Scientist: The target is a metal-dependent repressor of the DtxR family from Pseudobutyrivibrio, possibly just one domain of it, and the binder is a nanobody.

Target sequence: MNKASEDYIKNIYILKQDKAHLHSVDLAKELGLSRASVSRAMSNLRKDNIIVMKEDGEIEFTIKGQKIAEVIIDKYVTLTGFLQDVAGVDEETAKEDACKIEHYISDDTYAGIKQFIIAHPEL

Starting nanobody: QVQLVESGGGLVQPGGSLRLSCAASRSLFIFYAMGWYRQAPGKERESVASHKGGGNTEYADSVKGRFTISRDNAKNTVYLQMNSLKPEDTAVYYCTTEGYFGLRPSWGQGTQVTVSS

Predicted complex (target, then binder):
């Protein structure tokens, strides 16, 4: 799955924490993106069975999509905290850097980072 | 590591109400399962309420119908509304990020709730 698709999935998940009913127009508004770009991305996620869209444009995760979103969010939150605690950068810098690296690190590298965090509660 | 600060505890009469607040130091706390635990003197710490991402909530049987957990993600805050308080609710109440995604839970310092005539 490419970076752009993962970023859309991440942002859908984030916005759904605050909105009972998330529509594609809300996504375009919140991300500052064109309606055409969002529509294309939603069509691709729908084809991949990650989301369903109701007739009114409301977005819901499939069971598959929910699992993928949770993995993406887990990496984002974990890497952000790791960068804050270990590199000592502020939260906004850590978020930006986590977004840059979370799509490219291997699963084994991520698992190693997670195990390190668990083993070092003093962080 | 996220820091949690509880407030809103105090002394209240039976049947009264209190609202506890827990402010988090990190904006990504909205993805953690947040919970309230309590510990009465000489007793084990017990779960009271849990708010998982996506709006799912769980409550201990002893508080169902009386306590409500909620959160305001814009303020990085989770709340525990406590109604119809009983002397048995007397405890130190702790806010926690329950170890979602394998992360170690963080705990606040606690806020005392005392229900007494």
């Amino acid at each position: 799955m490419n970076k752009a698709s993962e970023d859309y999935i991440k942002n859908i998940y984030i916005l759904k924490q605050d909105k009972a009913h998330l529509h594609s127009v809300d996504l375009a508004k919140e991300l500052g993106l064109s309606r055409a770009s969002v529509s294309r991305a939603m069509s691709n996620l729908r084809k991949d069975n990650i989301i369903v869209m109701k007739e009114d444009g409301e977005i819901e995760f499939t069971i598959k999509g929910q699992k993928i979103a949770e993995v993406i969010i887990d990496k984002y939150v974990t890497l952000t905290g790791f960068l804050q605690d270990v590199a000592g950068v502020d939260e906004e810098t850590a978020k930006e850097d986590a977004c840059k690296i979370e799509h490219y690190i291997s699963d084994d590298t991520y698992a190693g980072i997670k195990q390190f965090i668990i083993a070092h509660p003093e962080l | 590591q996220v820091q949690l600060v509880e407030s809103g505890g105090g002394l209240v009469q039976p049947g009264g109400s209190l609202r506890l607040s827990c402010a988090a130091s990190r904006s990504l706390f909205i993805f953690y399962a947040m919970g309230w635990y309590r510990q009465a003197p000489g007793k084990e710490r017990e779960s009271v309420a849990s708010h998982k991402g996506g709006g799912n909530t769980e409550y201990a049987d002893s508080v169902k119908g009386r306590f409500t957990i909620s959160r305001d993600n814009a303020k990085n805050t989770v709340y525990l509304q406590m109604n119809s308080l009983k002397p048995e609710d007397t405890a130190v109440y702790y806010c926690t990020t329950e170890g979602y995604f394998g992360l170690r839970p963080s705990w606040g310092q606690g806020t005392q709730v005392t229900v007494s005539s």

Where do they meet?

Colleague: On a mostly helical surface that mixes hydrophobic and charged side chains. Every structure and outcome here comes from prediction, and none from measurement. With the nanobody numbered sequentially, its CDR1 loop reaches from target Tyr13 across Val77 to Glu91, while CDR3 touches Glu70, Asp74, Lys114 and Pro121.

Scientist: What do the nanobody mutations F31V and L103P do?

Colleague: They are expected to help, and this becomes the working design. In CDR1, Phe31 touches target Tyr13, Ile14, Gln17, Ile73 and Val77, whereas valine keeps only Tyr13 and Ile73. In CDR3, Leu103 grazes target Ile117, but proline rests against Ile117 and Ile118. New hydrogen bonds link binder Gly102 to target Asp74 and binder Arg104 to the Ile117 backbone. Proline may stiffen the loop usefully, though neither mutation is tested alone.

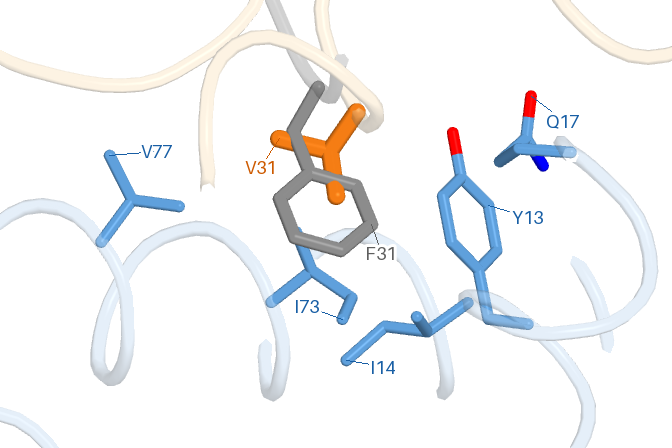
F31V, with the old side chain gray, the new one orange, and target Tyr13, Ile14, Gln17, Ile73 and Val77 blue. Throughout, dashed lines are the polar contacts of just the one model drawn; the discussion ignores those that don't recur across predictions.

Scientist: Building on that, what about Y100F and G102D?

Colleague: The ranking is about level, so neither is kept. Phe100 still lies against target Glu70 but lacks tyrosine's hydrogen bond, and Asp102 loses the backbone bond to target Asp74. New contacts, including binder Pro103 against target Lys114, may compensate.

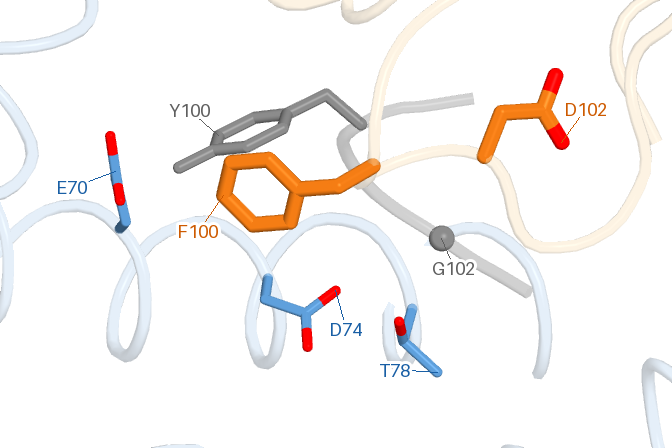
Y100F and G102D beside target Glu70, Asp74 and Thr78.

Scientist: And S27K with P103L?

Colleague: That design ranks far lower, with no reliable placement on the target. Binder Ser27 normally hydrogen-bonds to target Glu91 and Lys95, where a long, positive lysine may fit poorly. Leucine also removes the proline that sits against target Ile117 and Ile118.

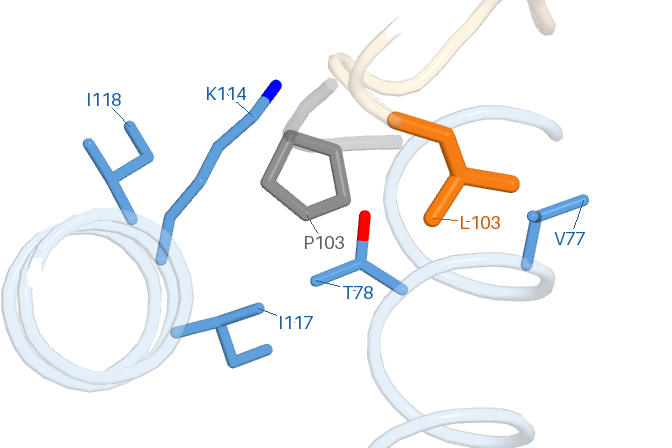
P103L laid onto the working design's pose, near target Lys114, Ile117 and Ile118.

Scientist: How does Y100F fare with G102R?

Colleague: The pair is expected to hurt. The binding geometry is uncertain, so I can't describe new contacts. Since Phe100 is tolerated alongside Asp102, I suspect the arginine, perhaps too bulky where binder Gly102 approaches target Asp74.

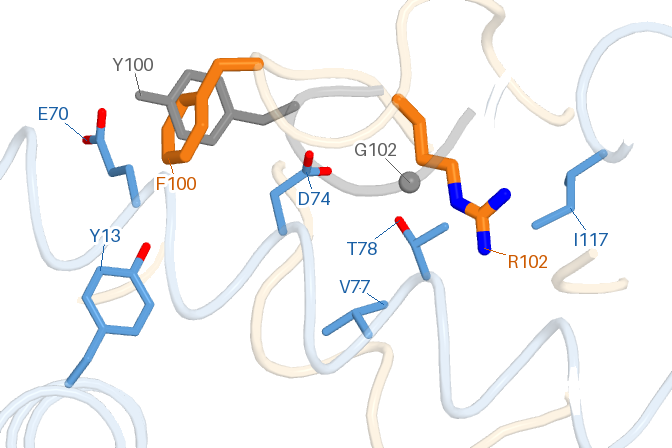
G102R and Y100F near target Glu70, Asp74, Val77 and Thr78.

Scientist: What happens with L28N and R104N?

Colleague: The design ranks much lower and has no dependable pose. Binder Leu28 nestles among target Tyr76, Val77, Thr80 and Lys95, while binder Arg104 bonds to the backbone of target Ile117 and Leu123. Asparagine is plausibly too polar for the first job and too short for the second.

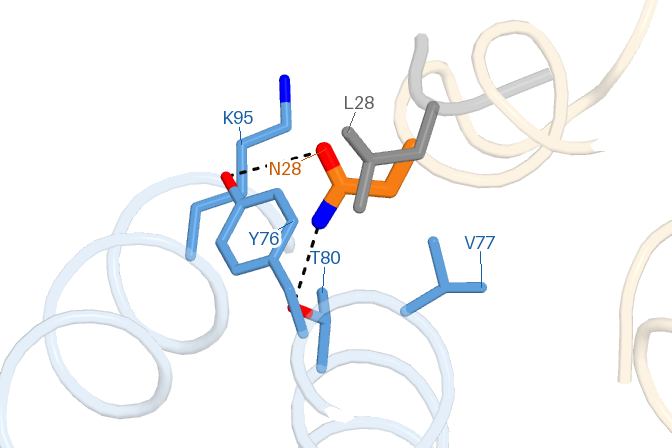
L28N among target Tyr76, Val77, Thr80 and Lys95.

Scientist: Suppose the mutations are I30V and F101V?

Colleague: Together they are expected to hurt. Binder Ile30 touches target Gln17 and Asp18, but valine reaches only Gln17. Binder Phe101 covers target Tyr13, Glu70, Ile73 and Asp74, whereas valine meets Ile73 and Val77. The smaller side chains may leave too much surface uncovered.

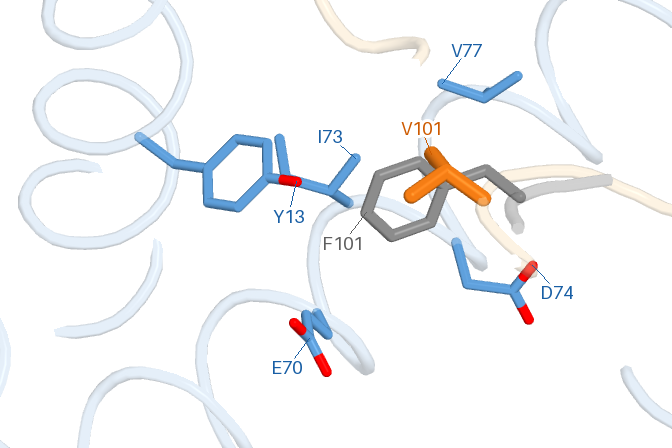
F101V beside target Tyr13, Glu70, Ile73, Asp74 and Val77.

Scientist: What about Y100F with G102L?

Colleague: It makes no appreciable difference, and the working design stays. Phe100 spreads over target Tyr13, Glu70, Ile73 and Asp74, while Leu102 finds no lasting partner. The broader packing may offset the lost hydrogen bonds to Glu70 and Asp74.

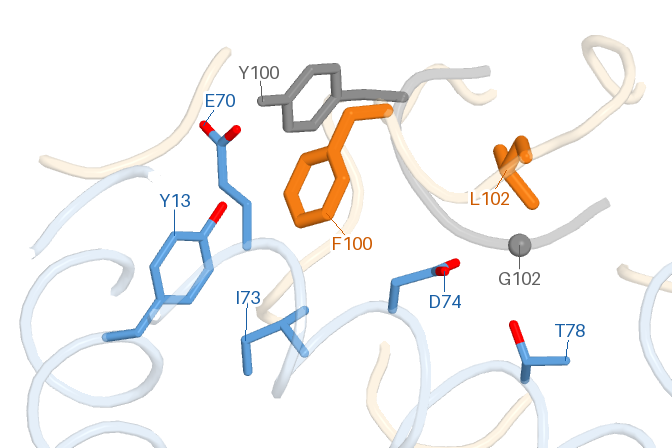
Y100F and G102L with target Tyr13, Glu70, Ile73 and Asp74.

Scientist: And I30Q plus P103V?

Colleague: This one ranks lower. Gln30 trades target Asp18 for Ile14 and keeps Gln17. Val103 only brushes target Ile118, and binder Gly102 loses its bond to Asp74, which fits the idea that proline holds CDR3 in shape.

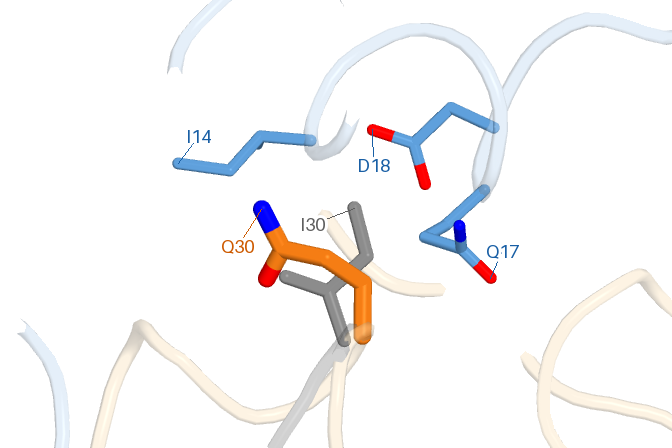
I30Q beside target Ile14, Gln17 and Asp18.

Scientist: Where do R26G and F101W land?

Colleague: Lower in the ranking, without a trustworthy pose. Glycine cannot make binder Arg26's salt bridge to target Asp85, and tryptophan may be too large for the space beside target Ile73. Either could be responsible.

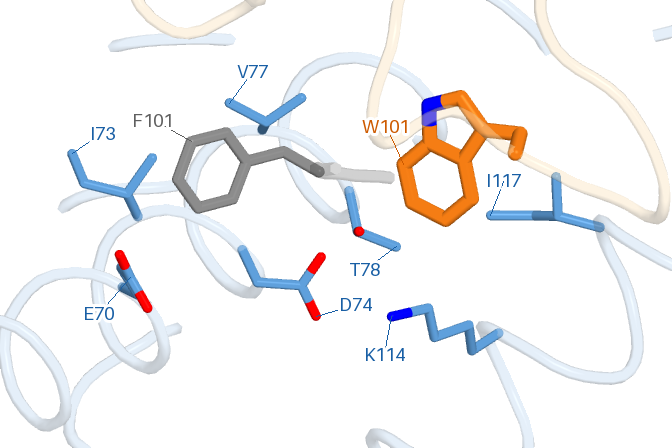
F101W laid onto the working design's pose, near target Glu70, Ile73, Asp74 and Val77.

Scientist: What do Y32K and R104K do?

Colleague: They are expected to hurt, and the complex becomes poorly defined. Binder Tyr32 leans on target Val77, an unlikely partner for a charge. Lys104 keeps arginine's charge but lacks its branched guanidinium group, which can bridge several backbone oxygens.

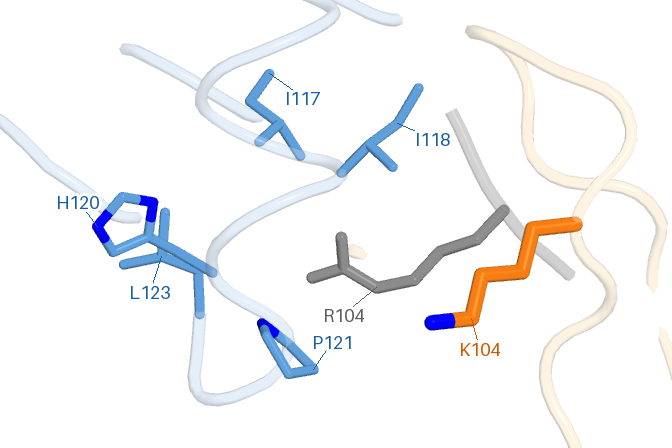
R104K laid onto the working design's pose, near target Ile117, His120, Pro121 and Leu123.

Scientist: How about I30M with G54D?

Colleague: That pairing is expected to hurt badly, and no clear pose emerges. In the working design, Ile30 and the backbone of CDR2's Gly54 both contact target Gln17. Aspartate might strain that backbone or repel target Asp18, but this design can't separate the mutations.

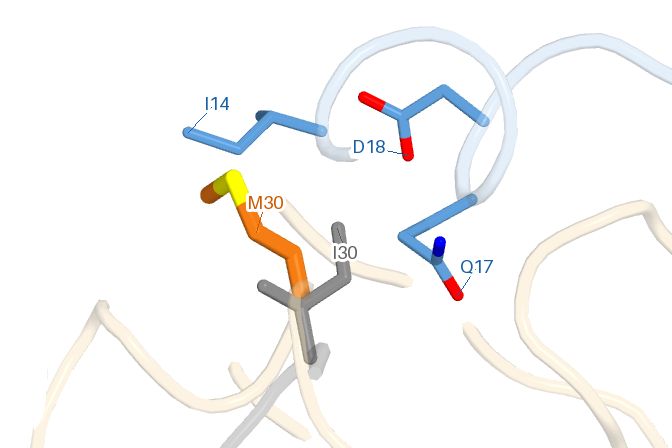
I30M near target Ile14, Gln17 and Asp18.

Scientist: And V31T with G102A?

Colleague: They rank lower. The more polar Thr31 keeps target Ile73 but loses Tyr13. Ala102 gives up the bond to target Asp74, and binder Arg104 loses its bonds to Ile117 and Leu123, suggesting a shift in CDR3.

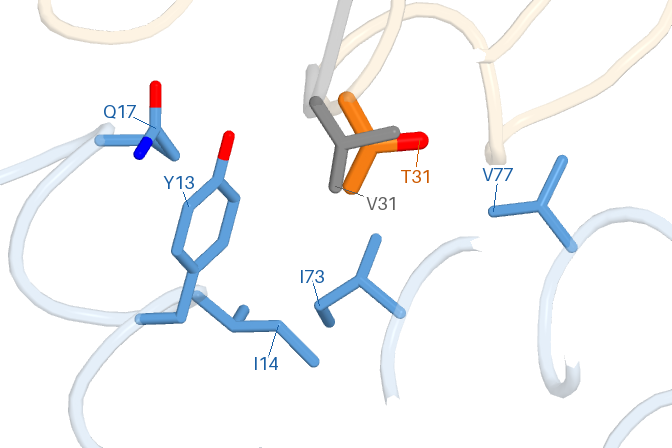
V31T with target Tyr13, Ile14, Ile73 and Val77.

Scientist: What comes of R26T and F101I?

Colleague: The result ranks far higher and becomes the working design. Thr26 exchanges the salt bridge with target Asp85 for a hydrogen bond to Glu91, already a partner of binder Ser27. Ile101 keeps target Glu70, Ile73 and Asp74 and swaps Tyr13 for Val77, while binder Pro103 gains Thr78 and Lys114. Isoleucine may fit this helix more snugly than phenylalanine while reaching farther than valine, but the credit belongs to the pair.

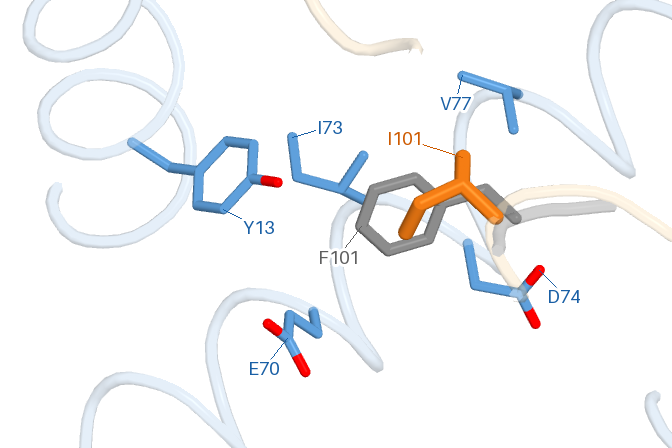
F101I beside target Tyr13, Glu70, Ile73, Asp74 and Val77.

Scientist: From there, what about T26R and I30E?

Colleague: They are expected to hurt considerably. Arg26 regains target Asp85 but gives up Glu91. Glu30 leaves target Gln17 and Asp18 for Ile14, possibly repelled by Asp18's negative charge. Restoring a salt bridge doesn't guarantee a better design.

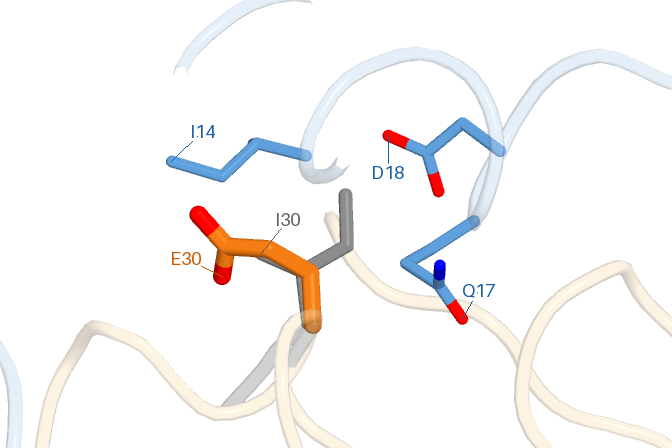
I30E near target Ile14, Gln17 and Asp18.

Scientist: And P103Q with R104I?

Colleague: That ranks far lower. Proline's packing against target Thr78, Lys114 and Ile117 gives way to glancing contacts. Ile104 lies against target Ile117 and Ile118, but its side chain cannot replace arginine's hydrogen bond. Hydrophobic contact alone seems insufficient here.

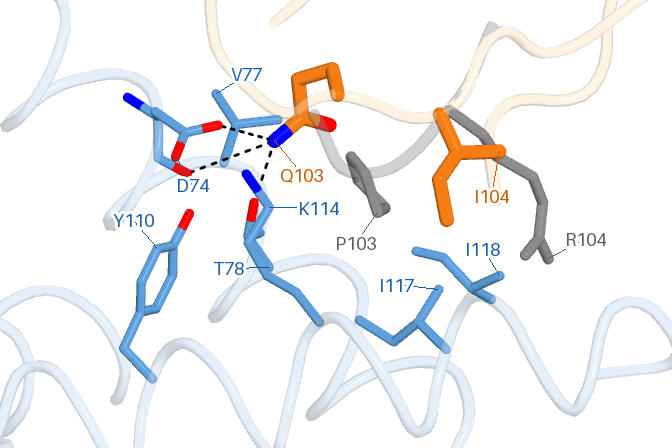
P103Q and R104I near target Thr78, Lys114, Ile117 and Ile118.

Scientist: How do G53D and G102A compare?

Colleague: They rank much lower. Binder Gly53 only skims target Gln17, while aspartate bonds to Tyr13 but brings a negative charge close to Glu70. Ala102 keeps the backbone bond to target Asp74 this time, so repulsion is a plausible cause, although alanine may contribute.

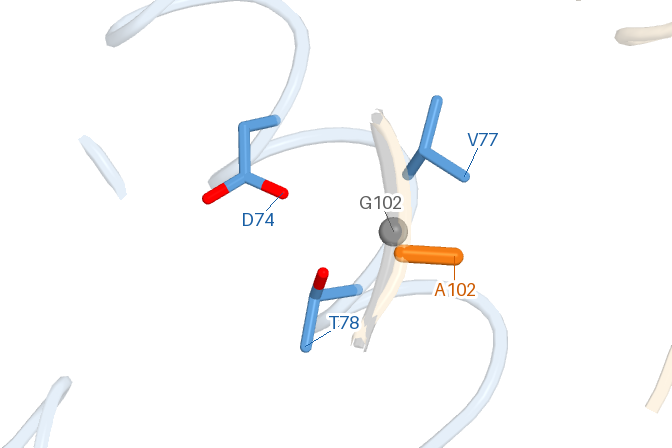
G102A beside target Asp74, Val77 and Thr78.

Scientist: What about I30M with E98L?

Colleague: This pair is expected to help, and both mutations are kept. Met30 touches target Ile14 and Gln17 instead of Gln17 and Asp18, and binder Arg104 gains a bond to the backbone of target His120. Binder position 98 has no persistent target contact before or after, so contacts don't explain its role. Methionine's presence here points to Asp54 as the likelier problem in the earlier pairing.

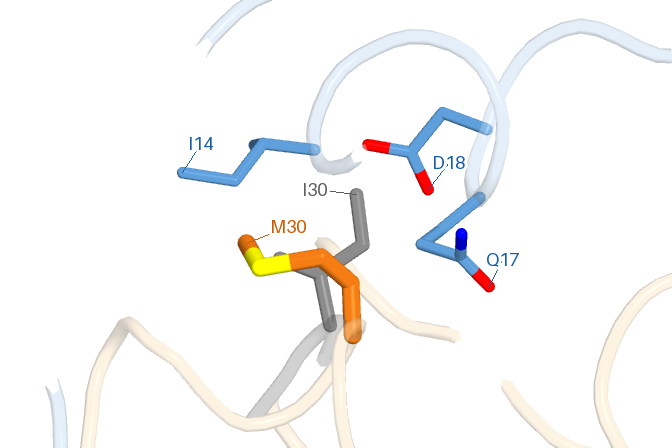
I30M beside target Ile14, Gln17 and Asp18.

Scientist: Which design is best overall?

Colleague: That last one, carrying R26T, I30M, F31V, E98L, F101I and L103P. It ranks far higher than the start, and its interface is predicted with confidence.

Final nanobody: QVQLVESGGGLVQPGGSLRLSCAASTSLFMVYAMGWYRQAPGKERESVASHKGGGNTEYADSVKGRFTISRDNAKNTVYLQMNSLKPEDTAVYYCTTLGYIGPRPSWGQGTQVTVSS

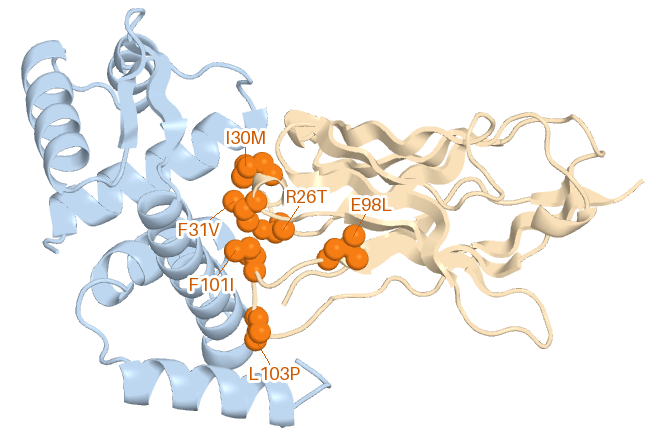
The final complex, with the target pale blue, the binder pale orange, and side chains that differ from the start as orange spheres.

Scientist: So what does this target want from a binder?

Colleague: In CDR1, the predictions favor small hydroxyl side chains at 26 and 27 for target Glu91, followed by hydrophobic ones: Leu28 against Tyr76 and Val77, Met30 against Ile14 and Gln17, and Val31 against Tyr13 and Ile73. In CDR3, they favor a medium, branched Ile101 over target Ile73 and Val77, a rigid Pro103 against Ile117, and Arg104 bonding to the backbone near the target's C-terminus. Binder Gly102 bonds to Asp74, though aspartate or leucine is tolerated there alongside Phe100.

They disfavor acidic side chains near target Asp18 or Glu70, polar replacements at binder 28 and 31, valine or tryptophan at 101, and losing Pro103, Arg104 or the glycines at 53 and 54. Because the mutations come in pairs, each single-position preference remains an inference.